# Designing a nanobody against a Bifidobacterium GntR family regulator

Target, a GntR family transcriptional regulator from Bifidobacterium (possibly a single domain): MTFSIDHASPIPAFDQISMQIDGLIRSGLLEPGTELPSIRRLSQDLNVSTGTVRHAYAELESRGLIITSPGRAARVAPKSKMSCDVLAAIQCLVEAARKKNVDLNATQSVLTTMWSMR

Starting nanobody: QVQLQESGGGLVQPGGSLRLSCAASGSSFRIYQMGWYRQVPGKERELVATISSGGSTNFADSARGRFTISRGNAKNTVYLQMNNLKPEDTAVYYCWSFGLSGGLTPTWGQGTQVTVSS

Computed backbone of the complex, before any changes:
Amino acid sequence: MTFSIDHASPIPAFDQISMQIDGLIRSGLLEPGTELPSIRRLSQDLNVSTGTVRHAYAELESRGLIITSPGRAARVAPKSKMSCDVLAAIQCLVEAARKKNVDLNATQSVLTTMWSMR
Amino acid sequence: QVQLQESGGGLVQPGGSLRLSCAASGSSFRIYQMGWYRQVPGKERELVATISSGGSTNFADSARGRFTISRGNAKNTVYLQMNNLKPEDTAVYYCWSFGLSGGLTPTWGQGTQVTVSS
Repeated sequence: MTFSIDHASPIPAFDQISMQIDGLIRSGLLEPGTELPSIRRLSQDLNVSTGTVRHAYAELESRGLIITSPGRAARVAPKSKMSCDVLAAIQCLVEAARKKNVDLNATQSVLTTMWSMR
Repeated sequence: QVQLQESGGGLVQPGGSLRLSCAASGSSFRIYQMGWYRQVPGKERELVATISSGGSTNFADSARGRFTISRGNAKNTVYLQMNNLKPEDTAVYYCWSFGLSGGLTPTWGQGTQVTVSS
């Protein structure tokens, strides 16, 4: 199993796809204007239904992260990257957490709590 | 995992030409986009050109009209033909790919130096 879909996860396949692409786009690892694979091509490569991929792309479009148009491949939206200040803060958090052996689950729990209290 | 290997960089006089090559290798991978970025010391990497698996190309304004990009059909290889080179084109040129390799993942090569100087 060499692929990113975790079938044992309680997270639906379309959510796993959209979350992964969301993070790539917002982090700037996929630049604005980058063409995404066709729904058919990605569904074949991931071994999921075309409906699953279509749903994931629709989620990304509703978040303003990709642009779709008839007869054209989906592309990363022009203003999709997080601001440099926010990204820098996240990078510092990740580095600090890794240095102190704070895992992702613990980091996410603290973030969620602090976000909710403010 | 996919590995990218660049070649073809070097020293060239203004007005001259260079052809960069990049080959992707590895196991269990799919490539949706390949291309070239460049980086001048002290600046962020910038897009030069990309080409999708379907043949669609994208060029930075500075490269448009002077550079061409192509893919080999039988190989996961991308070529950047650079003509009418200017001193401003001096940079480290990085091969870049986006595809499926254990996940939806962008990958970078190690870079090849291009120097345009009389």

The site spanned target helices and loops. The binder's CDR3 covered a hydrophobic patch, with Phe98 against target Leu30, Leu100 against Phe3, Asp45 and Leu46, Leu104 against Ile21, and Pro106 against Leu24 and Leu29. Binder Arg30, Tyr32 and Ser53 engaged the target helix carrying Arg41 and Asp45, while binder Gln33 met the loop at target Glu35.

All structures and binding outcomes here were predicted by computation, and none was measured. Numbering is sequential along each chain rather than by an antibody scheme.

## 1. Ser52Asn

Under Ser52Asn, the interface was predicted to be neither stronger nor weaker. In CDR2, the longer amide turned a glancing contact with target Glu35 into a hydrogen bond. Binder Gln33 lost its hold on that same glutamate, which may have cancelled the gain. The starting design was retained.

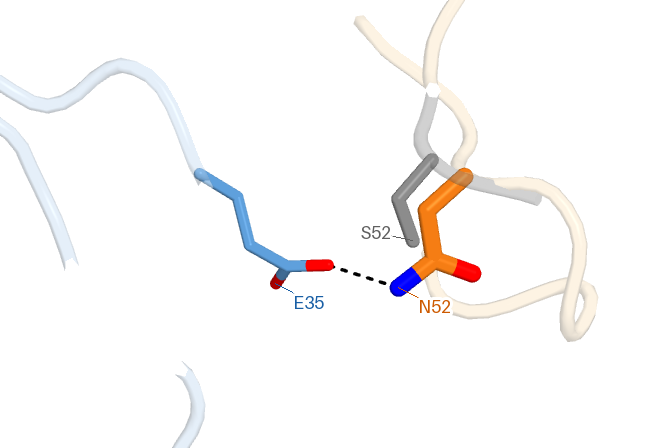
Ser52Asn beside target Glu35, with the old side chain gray, the new one orange and the target blue. In every panel, a dashed line is a polar contact in that particular model; the text goes by what most predictions agree on, which may be fewer bonds.

## 2. Gln33Tyr, Phe98Met and Leu100Met

The variant with Gln33Tyr, Phe98Met and Leu100Met was a strongly affinity-reducing change in the model. No reliable complex emerged, and it was dropped. A bulky ring replaced the glutamine bonded to the backbone of target Glu35, while flexible methionines replaced hydrophobic anchors in CDR3. Any of these could have been responsible.

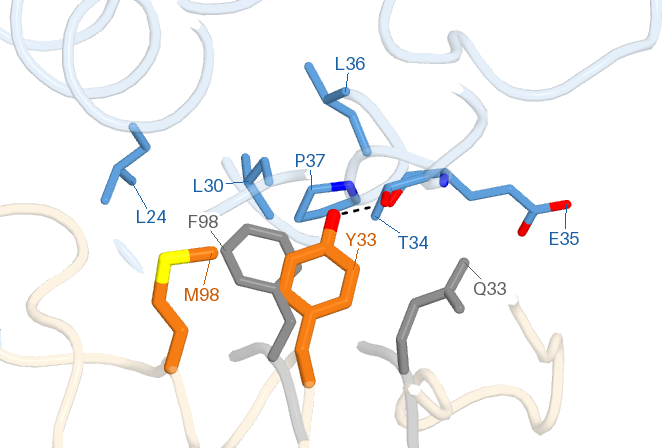
Gln33Tyr and Phe98Met with target Leu24, Leu30 and the Thr34–Pro37 stretch.

## 3. Ile31Met and Tyr32Phe

In the presence of Ile31Met and Tyr32Phe, predicted binding appeared greatly diminished. The binder could not be placed with confidence, and the pair was discarded. Its Ile31 had only grazed target Arg41, whereas Tyr32 had lain against Pro37, Arg41 and Leu42 and hydrogen-bonded to Asp45. Phenylalanine lacks the hydroxyl for that bond, a plausible cause that this pair did not isolate.

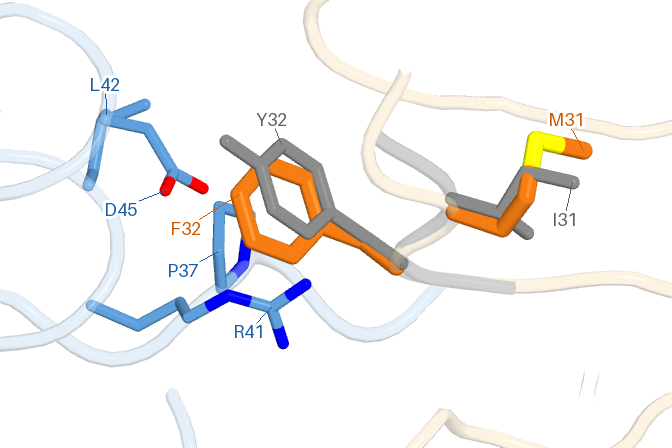
Ile31Met and Tyr32Phe overlaid on the earlier pose, with target Pro37, Arg41, Leu42 and Asp45.

## 4. Tyr32Asp, Ser56Asn and Pro106Val

Within the binder, Tyr32Asp, Ser56Asn and Pro106Val together left predicted affinity about the same. Asp32 formed a salt bridge with target Arg41, but both it and binder Arg30 were now out of contact with target Asp45. Asn56 hydrogen-bonded to target Glu35, and Val106 traded the proline's leucine contacts for a backbone bond to target Met1. Gains and losses seemed to balance, and none of the substitutions was kept.

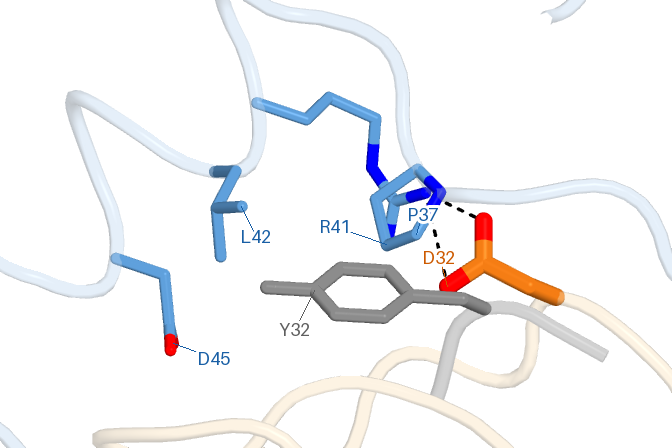
Tyr32Asp with target Pro37, Arg41, Leu42 and Asp45.

## 5. Trp96Val, Gly103Asp and Pro106Ala

Under Trp96Val, Gly103Asp and Pro106Ala, the interface was expected to become much weaker. The model found no dependable arrangement, and the variant was set aside. Valine and alanine offered less surface where the binder had met target Thr34, Leu24 and Leu29, and aspartate put a charge near target Ser4 and Gln20. Their separate effects remained unknown.

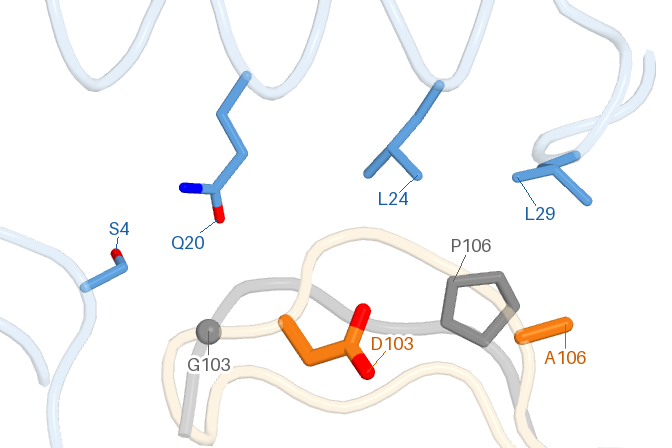
Gly103Asp and Pro106Ala overlaid on the earlier pose, with target Ser4, Gln20, Leu24 and Leu29.

## 6. Arg30Thr

For the binder in complex with the target, Arg30Thr was computed to be affinity-neutral. The short threonine in CDR1 gave up the salt bridge to target Asp45 and only brushed that residue and Arg41. The bridge therefore seemed dispensable in this design, although Arg30 stayed in place.

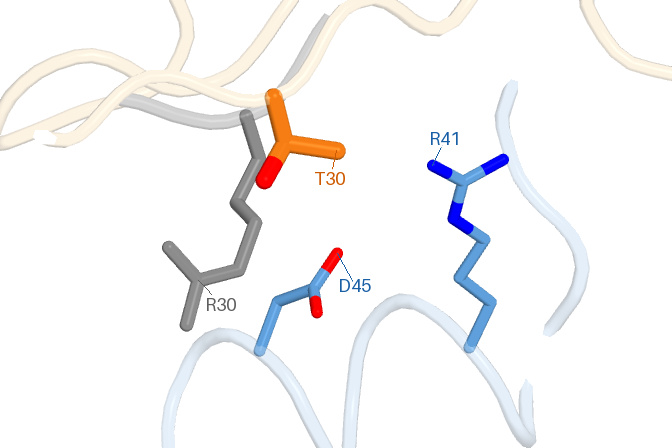
Arg30Thr near target Arg41 and Asp45.

## 7. Gln33Glu, Ser52Thr and Pro106Thr

With Gln33Glu, Ser52Thr and Pro106Thr present, modelled binding appeared essentially unaffected. Glu33 preserved the bond to the backbone of target Glu35, and Thr52 rested against that residue. Thr106 kept target Leu29 but lost Leu24, while binder Phe98 picked up target Pro37. These modest exchanges left the starting design as the best so far.

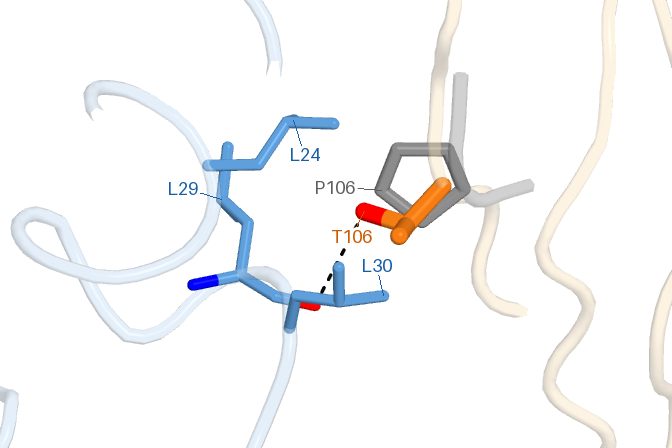
Pro106Thr with target Leu24, Leu29 and Leu30.

## 8. Ser52Asn, Asn58Lys and Pro106Val

Combining Ser52Asn, Asn58Lys and Pro106Val increased the binder's predicted affinity. Asn52 again bonded to target Glu35, and the long Lys58 reached the backbone of target Pro32, where asparagine had made no lasting contact. Val106 sat against target Leu29 and Leu30, a natural setting for a branched hydrocarbon, and binder Phe98 gained target Leu24 and Pro37.

Ser52Asn alone had been neutral, so the benefit probably required at least one of its partners. All three were carried forward in the new best design so far.

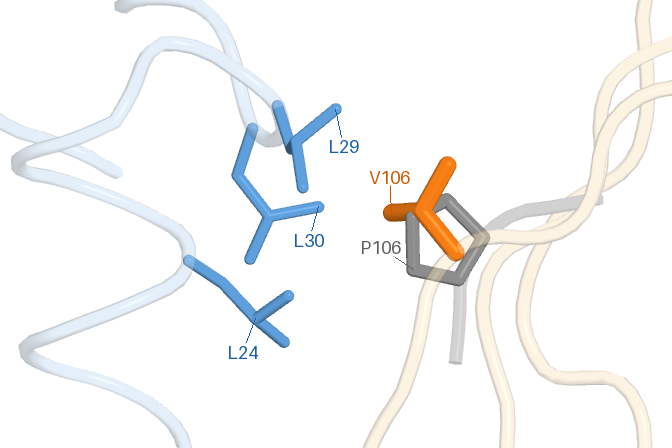
Pro106Val against target Leu24, Leu29 and Leu30.

## 9. Leu104Ile

Under Leu104Ile, the interface was predicted to become stronger. This CDR3 residue kept its backbone hydrogen bond to target Gln20 and extended its packing from Ile21 to Ile17 and Gln20. Isoleucine is the same size as leucine but branches nearer the backbone, so the gain probably came from a closer fit to the target helix. This became the best design so far.

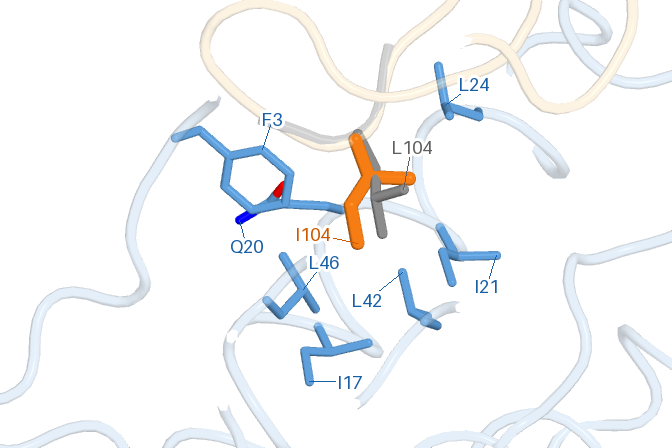
Leu104Ile among target Phe3, Ile17, Gln20, Ile21, Leu24, Leu42 and Leu46.

## 10. Arg30Tyr

The Arg30Tyr variant was computed to be sharply affinity-reducing. The salt bridge to target Asp45 vanished and the binder moved, pulling its Tyr32 away from target Arg41, Leu42 and Asp45. New bonds to target Glu31 and Thr34 did not compensate. Since threonine had been tolerated in the starting design, the bulky ring and the displacement were likelier causes than the lost charge alone. Arg30 was retained.

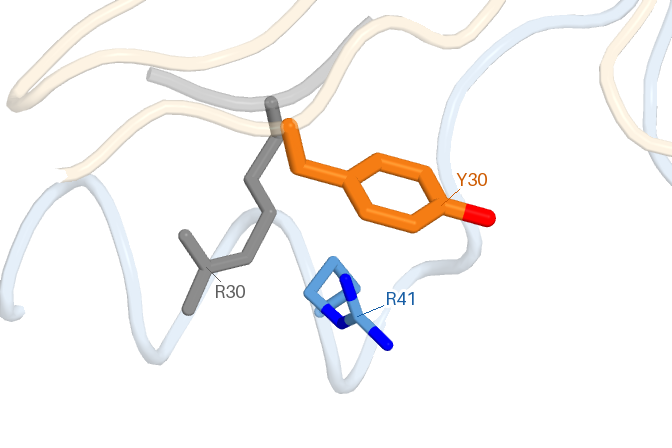
Arg30Tyr near target Arg41, with the old binder overlaid on the new pose.

## 11. Ser53Ala, Lys58Thr and Gly103Tyr

In the presence of Ser53Ala, Lys58Thr and Gly103Tyr, modelled binding appeared diminished. Alanine could not make the serine's hydrogen bond to target Arg41, and threonine fell short of the target's Pro32–Thr34 loop, which Lys58 touched only lightly in the best design so far. Tyr103 added packing against target Gln20. The CDR2 losses may have outweighed it, though the tyrosine could itself have been costly. None was kept.

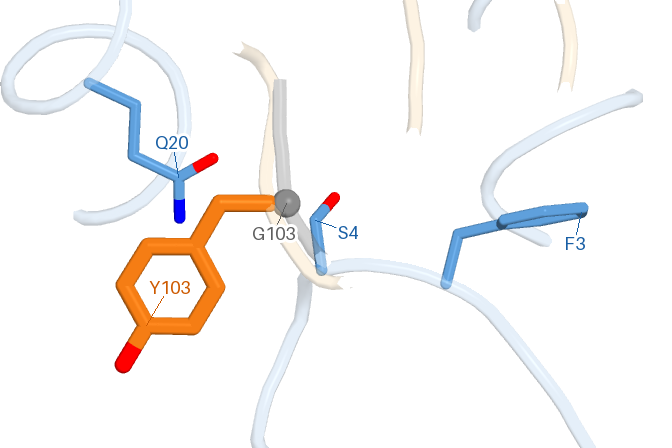
Gly103Tyr with target Phe3, Ser4 and Gln20.

## 12. Arg30Met, Phe98Leu and Leu100Phe

Together, Arg30Met, Phe98Leu and Leu100Phe greatly decreased predicted affinity. No trustworthy binding mode remained, and the variant was rejected. Besides removing the salt bridge to target Asp45, it shrank the residue spanning target Leu24, Leu30, Leu36 and Pro37 and enlarged the one beside Phe3 and Leu46. Both CDR3 positions stayed hydrophobic, so shape may have mattered, but no single cause could be assigned.

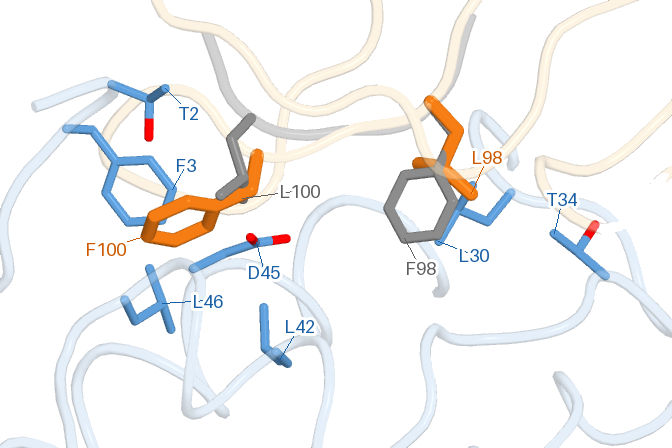
Phe98Leu and Leu100Phe overlaid on the earlier pose, with target residues including Phe3, Leu30, Leu42 and Leu46.

## 13. Tyr32Asp

Under Tyr32Asp alone, the interface was expected to be far weaker. The complex could no longer be modelled confidently, and Tyr32 was kept. Aspartate removed the ring lying on target Pro37, Arg41 and Leu42 and brought a negative charge toward Asp45. It had been tolerated in variant 4, with different companions and a bridge to target Arg41, so its effect apparently depended on the rest of the binder.

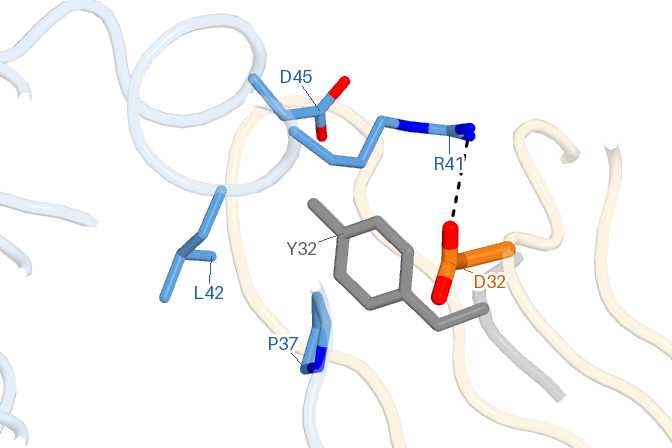
Tyr32Asp among target Pro37, Arg41, Leu42 and Asp45.

## 14. Val106Phe

For the complex, Val106Phe was a strongly affinity-reducing change by prediction. The phenylalanine left target Leu29 and Leu30 for Met1 and Leu24, and the binder repositioned, with CDR3 bonding to the target's N-terminus. Binder Tyr32 lost target Leu42, Gln33 lost its bond to Glu35, and Phe98 lost Leu36. The ring was probably too large for the valine's seat, and Val106 stayed.

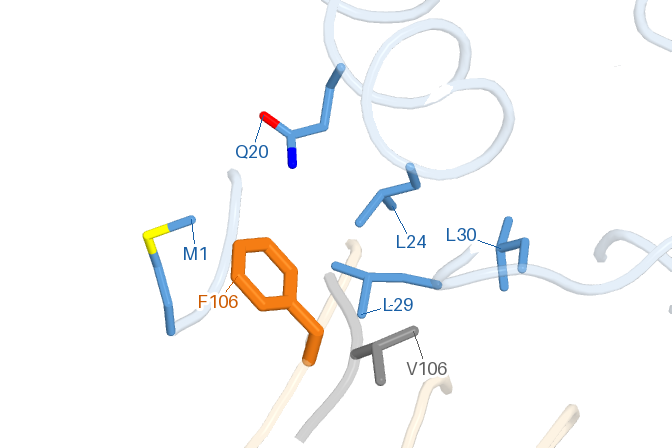
Val106Phe with target Met1, Gln20, Leu24, Leu29 and Leu30.

## 15. Phe98Tyr

In the presence of Phe98Tyr, computed binding appeared much diminished. Tyrosine hydrogen-bonded to the backbone of target Glu35, while binder Gln33 lost its own bond there. The ring gained target Thr34 but left Leu24 and Leu36, and binder Ile104 slipped off target Ile17 and Gln20. Satisfying the added hydroxyl seemed to cost hydrophobic fit across CDR3. Phe98 was retained.

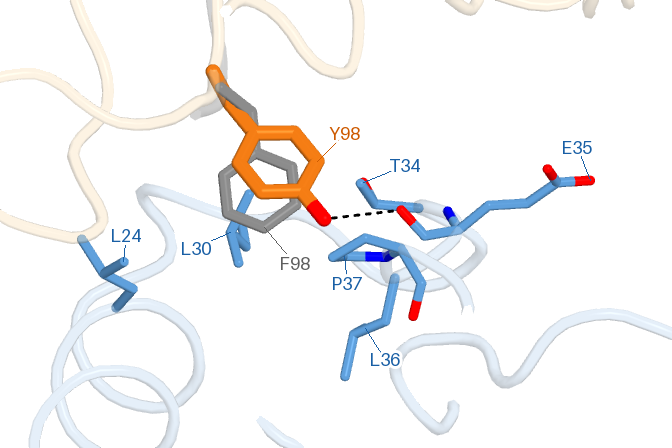
Phe98Tyr with target Leu24, Leu30 and the Thr34–Pro37 stretch.

## 16. Ser28Leu

Within the binder, Ser28Leu decreased predicted affinity. This CDR1 serine had only skimmed target Met1, and leucine found no stable partner. Elsewhere, binder Arg30 approached the like-charged target Arg41, Ser53 lost its bond to Arg41, and Leu100 and Ile104 lost target Phe3 and Ile17, respectively. A new salt bridge from binder Arg45 to target Glu31 did not offset this. The contacts did not reveal why the effect spread, and the substitution was dropped.

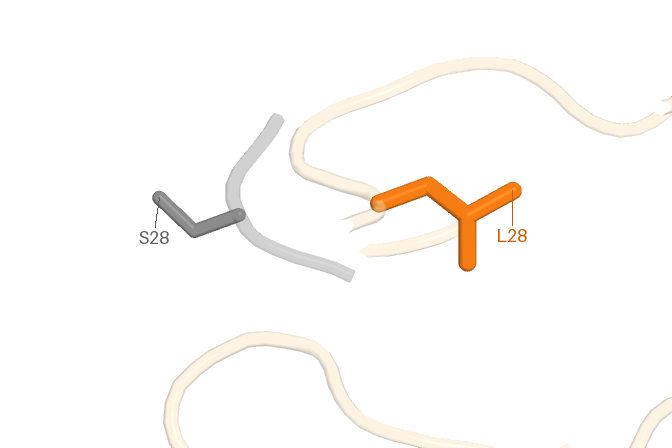
Ser28Leu, with the old binder overlaid on the new pose and no target residue near enough to draw.

## 17. Ser28Asp and Gln33Asp

Under Ser28Asp and Gln33Asp, the interface was predicted to become stronger. Asp28 remained at the fringe near target Met1, while Asp33 gave up the bond to the Glu35 backbone and only lightly touched target Thr34 and Glu35. These contacts did not explain the improvement, and neither substitution could be credited alone. Both entered the best design so far.

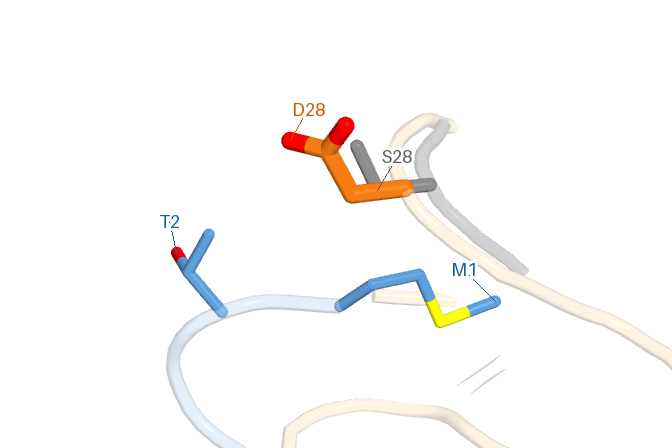
Ser28Asp near target Met1 and Thr2.

## 18. Tyr32His

The Tyr32His variant was computed to be severely affinity-reducing. It yielded no convincing complex and was not kept. Histidine is aromatic and can form hydrogen bonds, but it is shorter than tyrosine and probably could not both cover target Pro37 and Leu42 and reach Asp45.

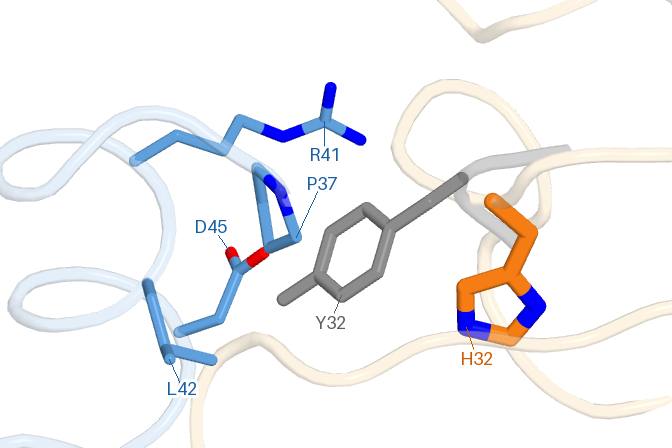
Tyr32His overlaid on the earlier pose, with target Pro37, Arg41, Leu42 and Asp45.

## The final design

Variant 17 was the best overall, with a confidently modelled interface and far better predicted binding than the starting design. It carried Ser28Asp, Gln33Asp, Ser52Asn, Asn58Lys, Leu104Ile and Pro106Val.

Final nanobody: QVQLQESGGGLVQPGGSLRLSCAASGSDFRIYDMGWYRQVPGKERELVATINSGGSTKFADSARGRFTISRGNAKNTVYLQMNNLKPEDTAVYYCWSFGLSGGITVTWGQGTQVTVSS

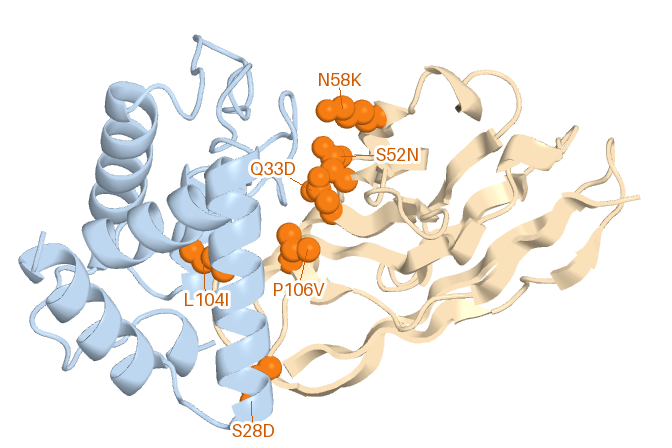
The final complex, with the target pale blue, the binder pale orange and the side chains that differ from the start as orange spheres.

## What this target wants from a binder

The predictions favored closely fitted, nonpolar side chains in CDR3. Binder Phe98 spanned target Leu24, Leu30, Leu36 and Pro37, and Ile104 suited the helix at target Ile17, Gln20 and Ile21 better than leucine did. A compact Val106 covered target Leu24 and Leu29. Binder Trp96 and Leu100 added packing on target Leu30 and Leu46, respectively, though neither was varied alone.

At the target's Arg41–Asp45 helix, the models favored tyrosine at binder position 32, supplying both a ring and a hydrogen bond. Binder Arg30 bridged to target Asp45, although a small threonine had also been tolerated. In CDR2, the preferred design used polar side chains, with Asn52 bonding to target Glu35, Ser53 to Arg41 and Lys58 to the Pro32 backbone. Aspartates at binder positions 28 and 33 were favored as a pair, for unclear reasons.

The predictions argued against replacing binder Tyr32, adding a hydroxyl to Phe98, or introducing tyrosine at position 30, phenylalanine at 106 or leucine at 28. Above all, they disfavored new contacts that came at the expense of the existing fit of Tyr32 and CDR3.